# Mutational analysis of a minibinder against DnaK

The target was the bacterial molecular chaperone DnaK.

Target sequence: MADDLTDAQHDALADKLHALEAALEAQLGSATGDGRPVALDTAFGRVSRVDAIQQQQMVKATRHRAQGRLIQVRAALDRVAAGDYGDCARCGDPIGFGRLDARPETPLCVGCQGEAEARRR

Starting binder sequence: DSAEELFERLASILSDLMKRAGMKDSERRFILSYFRDLFDEYGEDPEAEYFMSDLLREAEELAADPENPEDLLDVISYIMAQMTEFFDN

All structures and binding effects described here were computed and would need to be verified by experiment.

## 1. Y34R, F51V and D74N

For predicted binding, Y34R with F51V and D74N was very harmful. The mutations removed aromatic rings that had lain against target H64, Q67, G68 and I71 (binder Y34) and target R119 (binder F51). The variant could not be placed reliably, so lost packing was only a plausible cause.

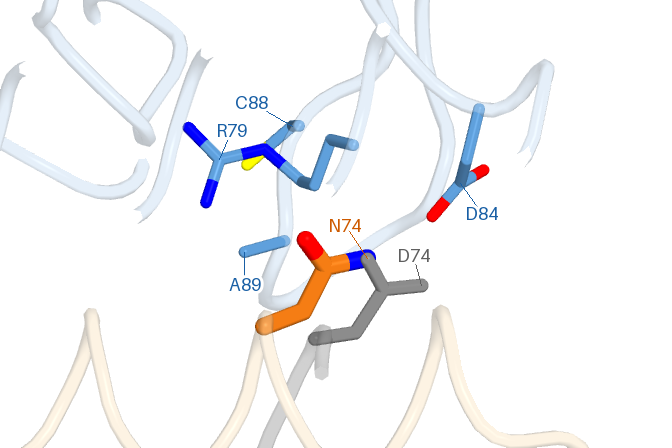
D74N overlaid on the earlier pose near target D84 and A89, with the old side chain gray, the new one orange and target residues blue. Here and below, any dashes link polar atoms that lie close in one sampled model; the text follows the consensus of the predictions, so the two can differ.

## 2. L73H and S77I

The L73H/S77I variant's modelled affinity seemed lower than that of the running best. Binder I77 settled against target A75, R79, A89 and P107, which serine had only grazed, but H73 lost leucine's contact with target D78. The added packing brought no net benefit.

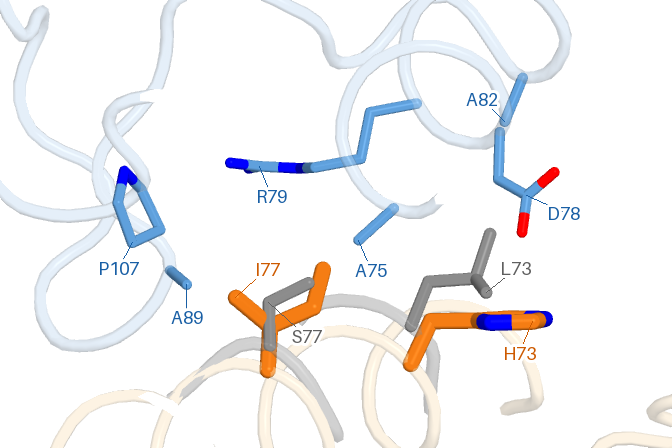
S77I and L73H with target A75, D78, R79, A89 and P107.

## 3. E41Y, D54Y and E58Q

With E41Y, D54Y and E58Q, predicted binding went down sharply. All three original carboxylates had formed salt bridges: binder E41 with target K60, D54 with target R119, and E58 with target R90 and R119. No dependable complex emerged, possibly because neutral side chains could not replace this charge pairing.

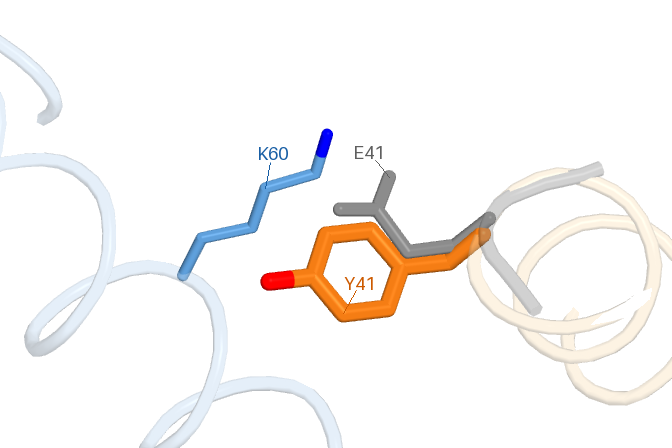
E41Y overlaid on the earlier pose beside target K60.

## 4. Y34H, L55F and D74N

With the running best as the baseline, Y34H, L55F and D74N raised predicted affinity and were carried forward. Binder H34 preserved tyrosine's contacts with target H64, Q67, G68 and I71, while F55 rested against target R119, which leucine had scarcely reached. Binder N74 hydrogen-bonded to target D84, replacing a close approach of two negative charges. These gains apparently outweighed the loss of binder Q82's hydrogen bond to target R119, although no single mutation could be credited.

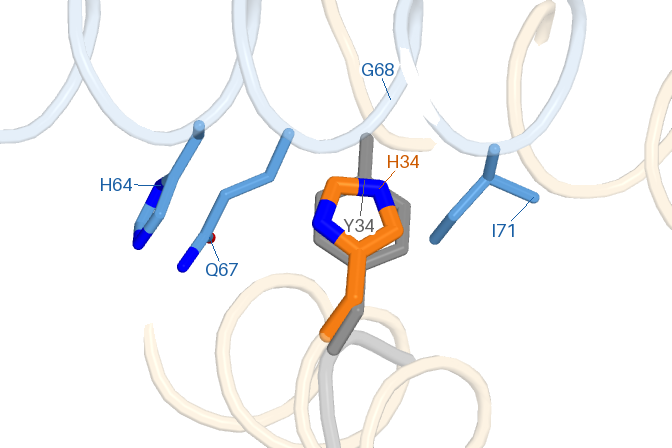
Y34H with target H64, Q67, G68 and I71.

## 5. E47Y, E58Q and N89M

Together, E47Y, E58Q and N89M were severely harmful to computed binding. Binder E47 had only brushed target R120, and N89 had hydrogen-bonded to target R65 through backbone atoms. Removing the charge that paired binder E58 with target R90 and R119 was a likelier cause, but the modelled complex was too uncertain to show this.

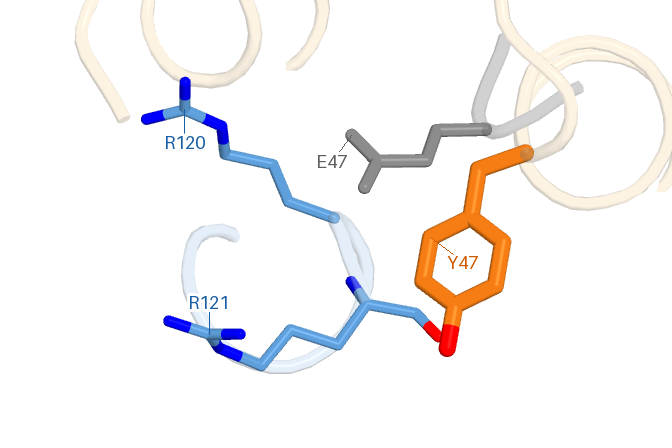
E47Y overlaid on the earlier pose near target R120 and R121.

## 6. F30W, H34F and E85S

The F30W/H34F/E85S variant's predicted affinity appeared far lower than that of the running best. Binder F34 retained histidine's partners, whereas W30 kept target L70 and I71 but lost Q67. The short, neutral S85 gave up glutamate's hydrogen bond to target Q113, its salt bridge to target R120 and its surrounding packing. Binder A81 and Q82 also parted from target L108 and A116, suggesting a shift that new contacts elsewhere did not offset.

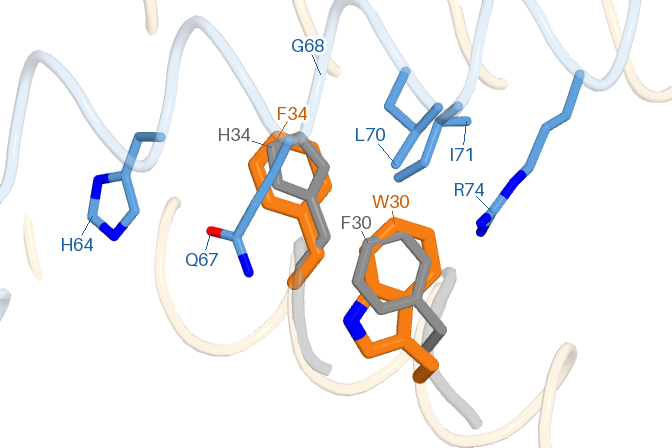
H34F and F30W with target H64, Q67, G68, L70 and I71.

## 7. D54K and D88N

After D54K and D88N, computed binding fell steeply. Binder N88, like the aspartate before it, made only glancing contact. K54 lost the salt bridge to target R119 and found no stable partner, consistent with a positive side chain being poorly suited beside arginine.

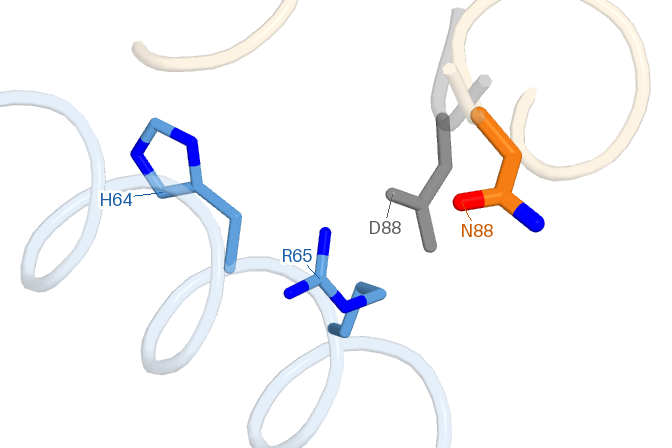
D88N near target H64 and R65.

## 8. F30L, E58D and E85D

Relative to the running best, F30L, E58D and E85D greatly lowered predicted affinity. Each preserved hydrophobicity or charge but shrank a side chain engaged with the target: F30 with target Q67, L70 and I71, E58 with target R90 and R119, and E85 with target Q113 and R120. Reach may therefore have mattered, although the new contacts could not be established.

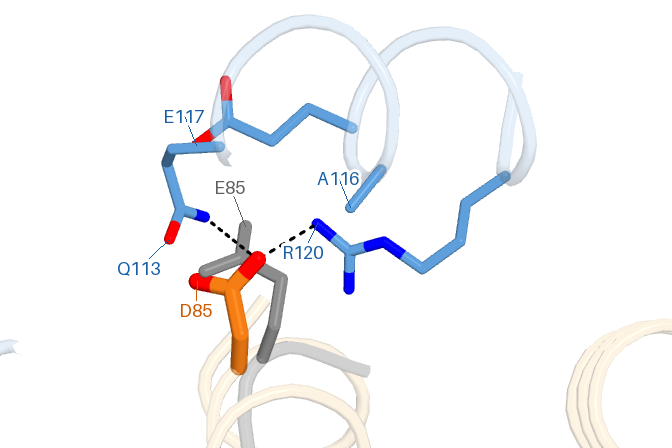
E85D with target Q113, A116, E117 and R120.

## 9. E70K and T84F

For predicted binding, E70K with T84F was beneficial, and both joined the running best. Binder K70 removed a negative charge near target D84 and lay against target A82 and D84. Where threonine had only skimmed target Q72, the larger F84 covered target G68, I71 and Q72. Binder Q82 also regained its hydrogen bond to target R119. Reduced repulsion and broader nonpolar contact could each have contributed.

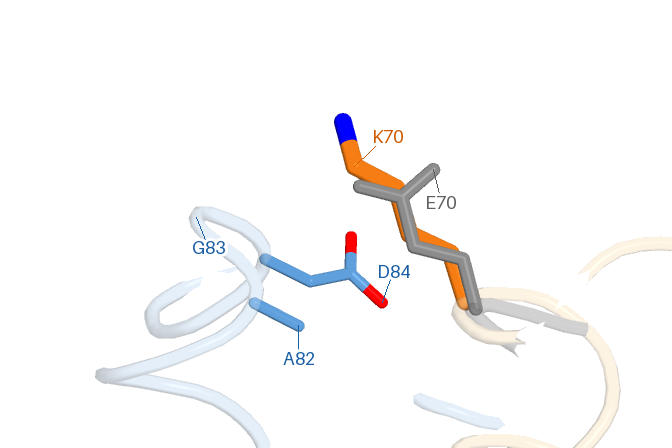
E70K with target A82, G83 and D84.

## 10. F30L, G43K and F87Y

The F30L/G43K/F87Y variant's computed affinity seemed much lower than that of the running best. No trustworthy binding geometry was obtained. Of the replaced binder residues, only F30 had consistently contacted the target, pointing to the loss of its ring, although the other mutations might have disturbed the binder's fold.

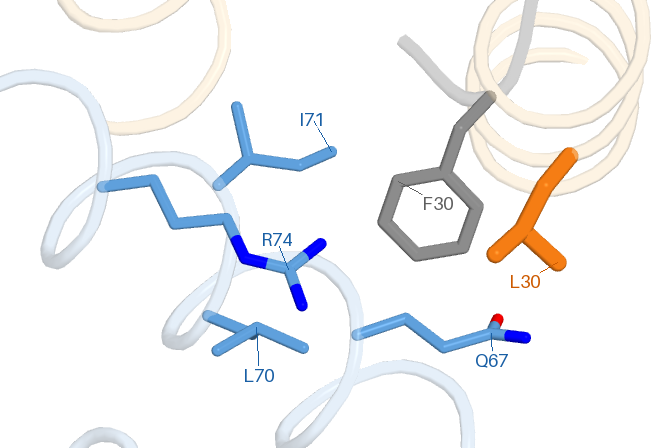
F30L with target Q67, L70, I71 and R74.

## 11. A63G and F86Y

With A63G and F86Y, predicted binding dropped markedly. Binder F86 had lain against target R120, while A63 had no lasting target contact. Glycine may have destabilized the binder's third helix, or the added hydroxyl may have fitted poorly; the variant's uncertain placement left both possibilities open.

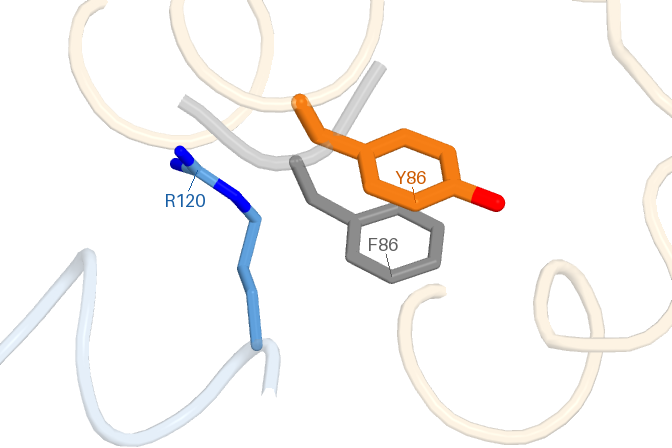
F86Y beside target R120.

## 12. F30L and Q82L

Against the running best, F30L and Q82L lowered expected affinity by a wide margin. Binder Q82 had contacted target A116 and hydrogen-bonded to target R119, a bond that a leucine side chain cannot make. With the F30 ring also gone, two separate patches were probably weakened, and no reliable complex was found.

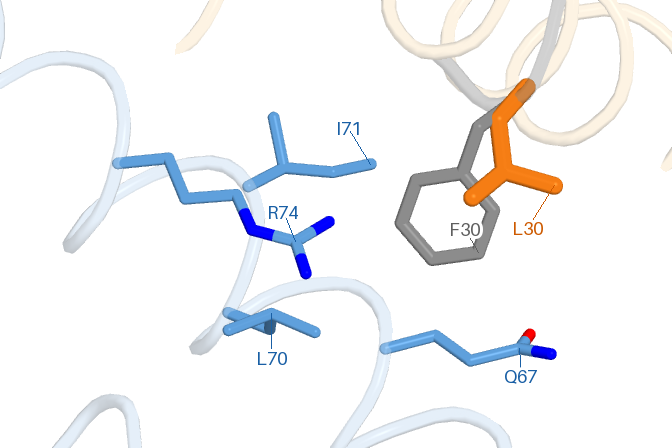
F30L overlaid on the earlier pose with target Q67, L70 and I71.

## 13. F30E and F55L

The pair F30E and F55L was highly detrimental to modelled binding. Binder E30 formed a salt bridge with target R74 but abandoned the packing against target Q67, L70 and I71, and L55 hardly reached target R119. A new ion pair and an added contact between binder A81 and target P107 apparently could not replace the two rings.

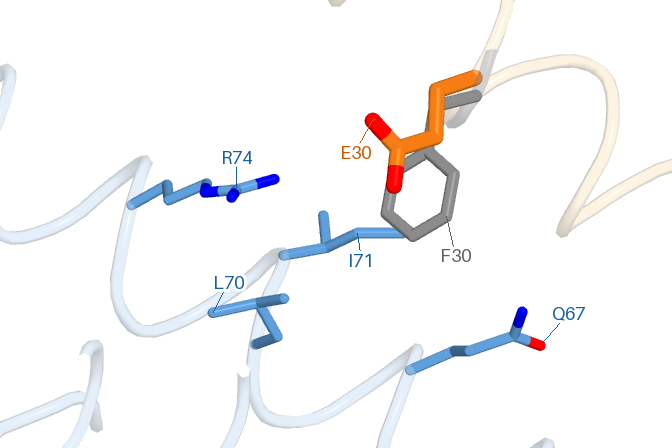
F30E with target Q67, L70, I71 and R74.

## 14. E41I and E85D

The E41I/E85D variant's predicted affinity appeared lower than that of the running best. Binder position 41 lost only a faint contact with target H64. D85 kept the hydrogen bonds to target Q113 and R120 but no longer packed against target A116, E117 and R120, suggesting that glutamate's extra methylene was useful. Binder F55 and Q82 also lost their interactions with target R119.

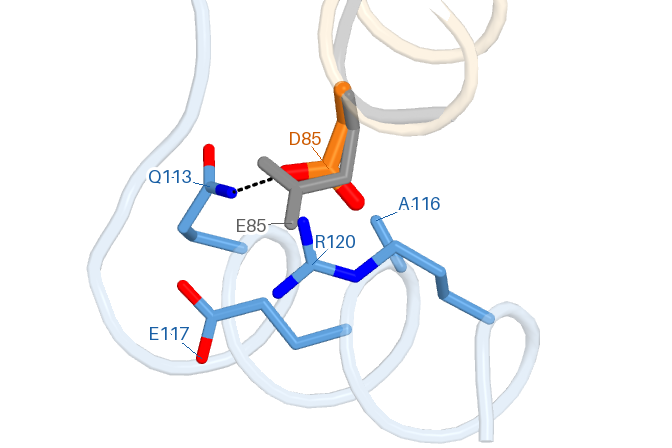
E85D beside target Q113, A116, E117 and R120.

## 15. E58Q, F86Y and F87Y

Following E58Q, F86Y and F87Y, computed binding went far down. The mutations neutralized a partner of target R90 and R119 and added hydroxyls to two binder rings, of which only F86 had steadily contacted the target, at R120. Lost salt bridges were again suspected, but the variant's position was unresolved.

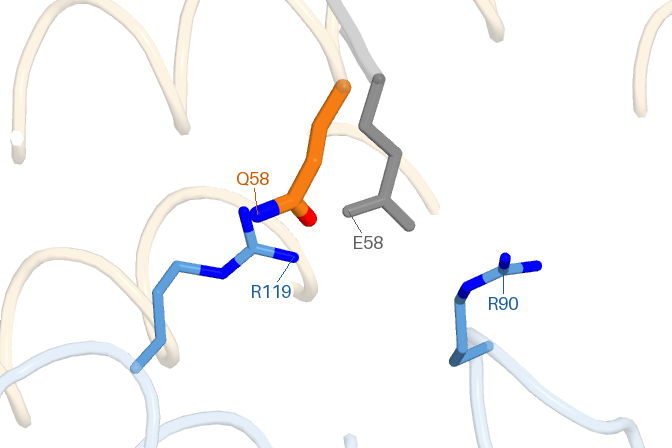
E58Q overlaid on the earlier pose with target R90 and R119.

## 16. E58R and A81L

Compared with the running best, E58R and A81L strongly reduced predicted affinity. Binder L81 reached target P107 as well as L108, but R58 placed a positive charge beside target R90 in place of the former salt bridges. Binder F51, D54 and F55 all lost their hold on target R119, suggesting that repulsion, added bulk or both disrupted the patch.

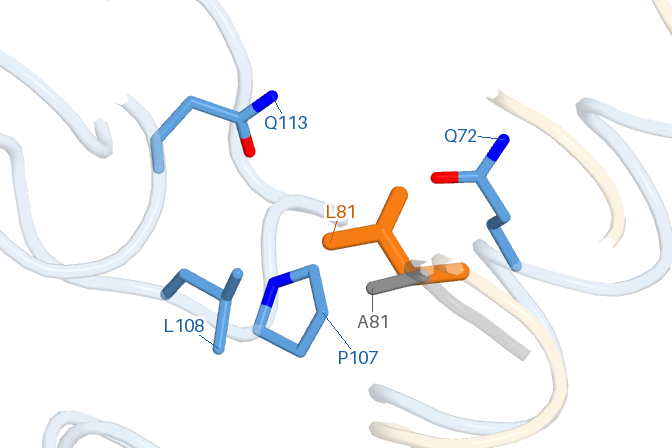
A81L with target Q72, P107, L108 and Q113.

## 17. A63G, L73H and S77I

For predicted binding, A63G with L73H and S77I was harmful. Binder position 63 remained without a steady partner, and H73 this time kept the contact with target D78. I77 exchanged serine's hydrogen bond to target R79 for packing against target A75, R79, A89 and P107. Because variant 2 had lost a different interaction, the contacts offered no common explanation.

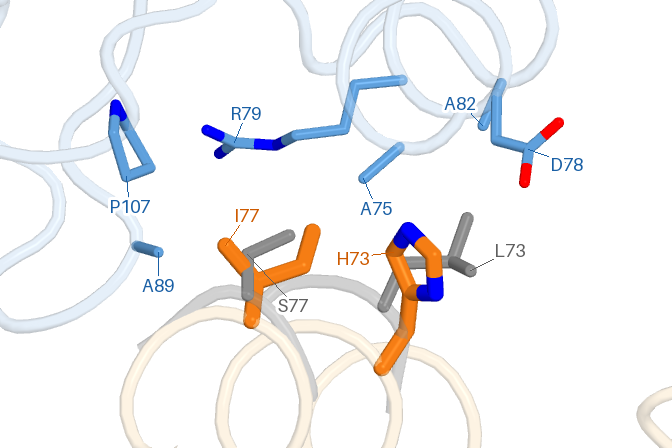
S77I and L73H beside target A75, D78, R79, A89 and P107.

## Resulting design and target preferences

The overall best was variant 9, which carried Y34H, L55F, E70K, D74N and T84F. It had a confidently modelled interface and better predicted binding than the starting design.

Final binder sequence: DSAEELFERLASILSDLMKRAGMKDSERRFILSHFRDLFDEYGEDPEAEYFMSDFLREAEELAADPENPKDLLNVISYIMAQMFEFFDN

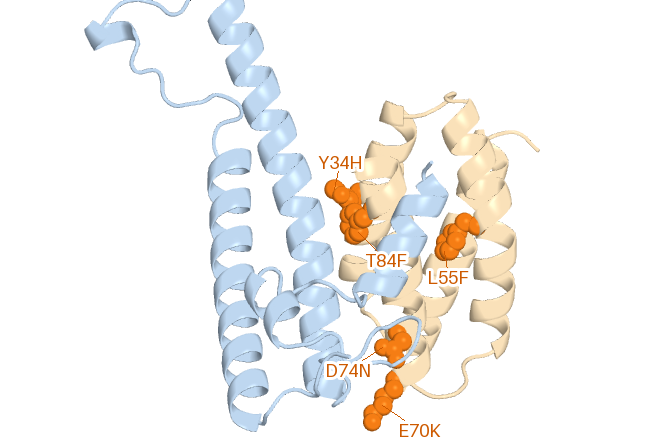
The final complex, with the target pale blue, the binder pale orange and side chains that differ from the start as orange spheres.

Because mutations were always combined, preferences at single positions remained inferences. Along the target helix spanning H64 to Q72, the predictions favored rings at binder F30, H34 and F84, with nonpolar I31 and M80 also covering target I71. For target R90 and R119, they favored binder E58 bridging both, while acidic D54, aromatic F51 and F55, and polar Q82 surrounded the latter. Target Q113 and R120 were best matched by a full-length glutamate at binder position 85, with binder F86 alongside. Near acidic target D84, lysine and asparagine at binder positions 70 and 74 were preferred to carboxylates.

The predictions disfavored combinations that replaced binder F30, neutralized or reversed D54 or E58, shortened E58 or E85, introduced F86Y, or paired L73H with S77I.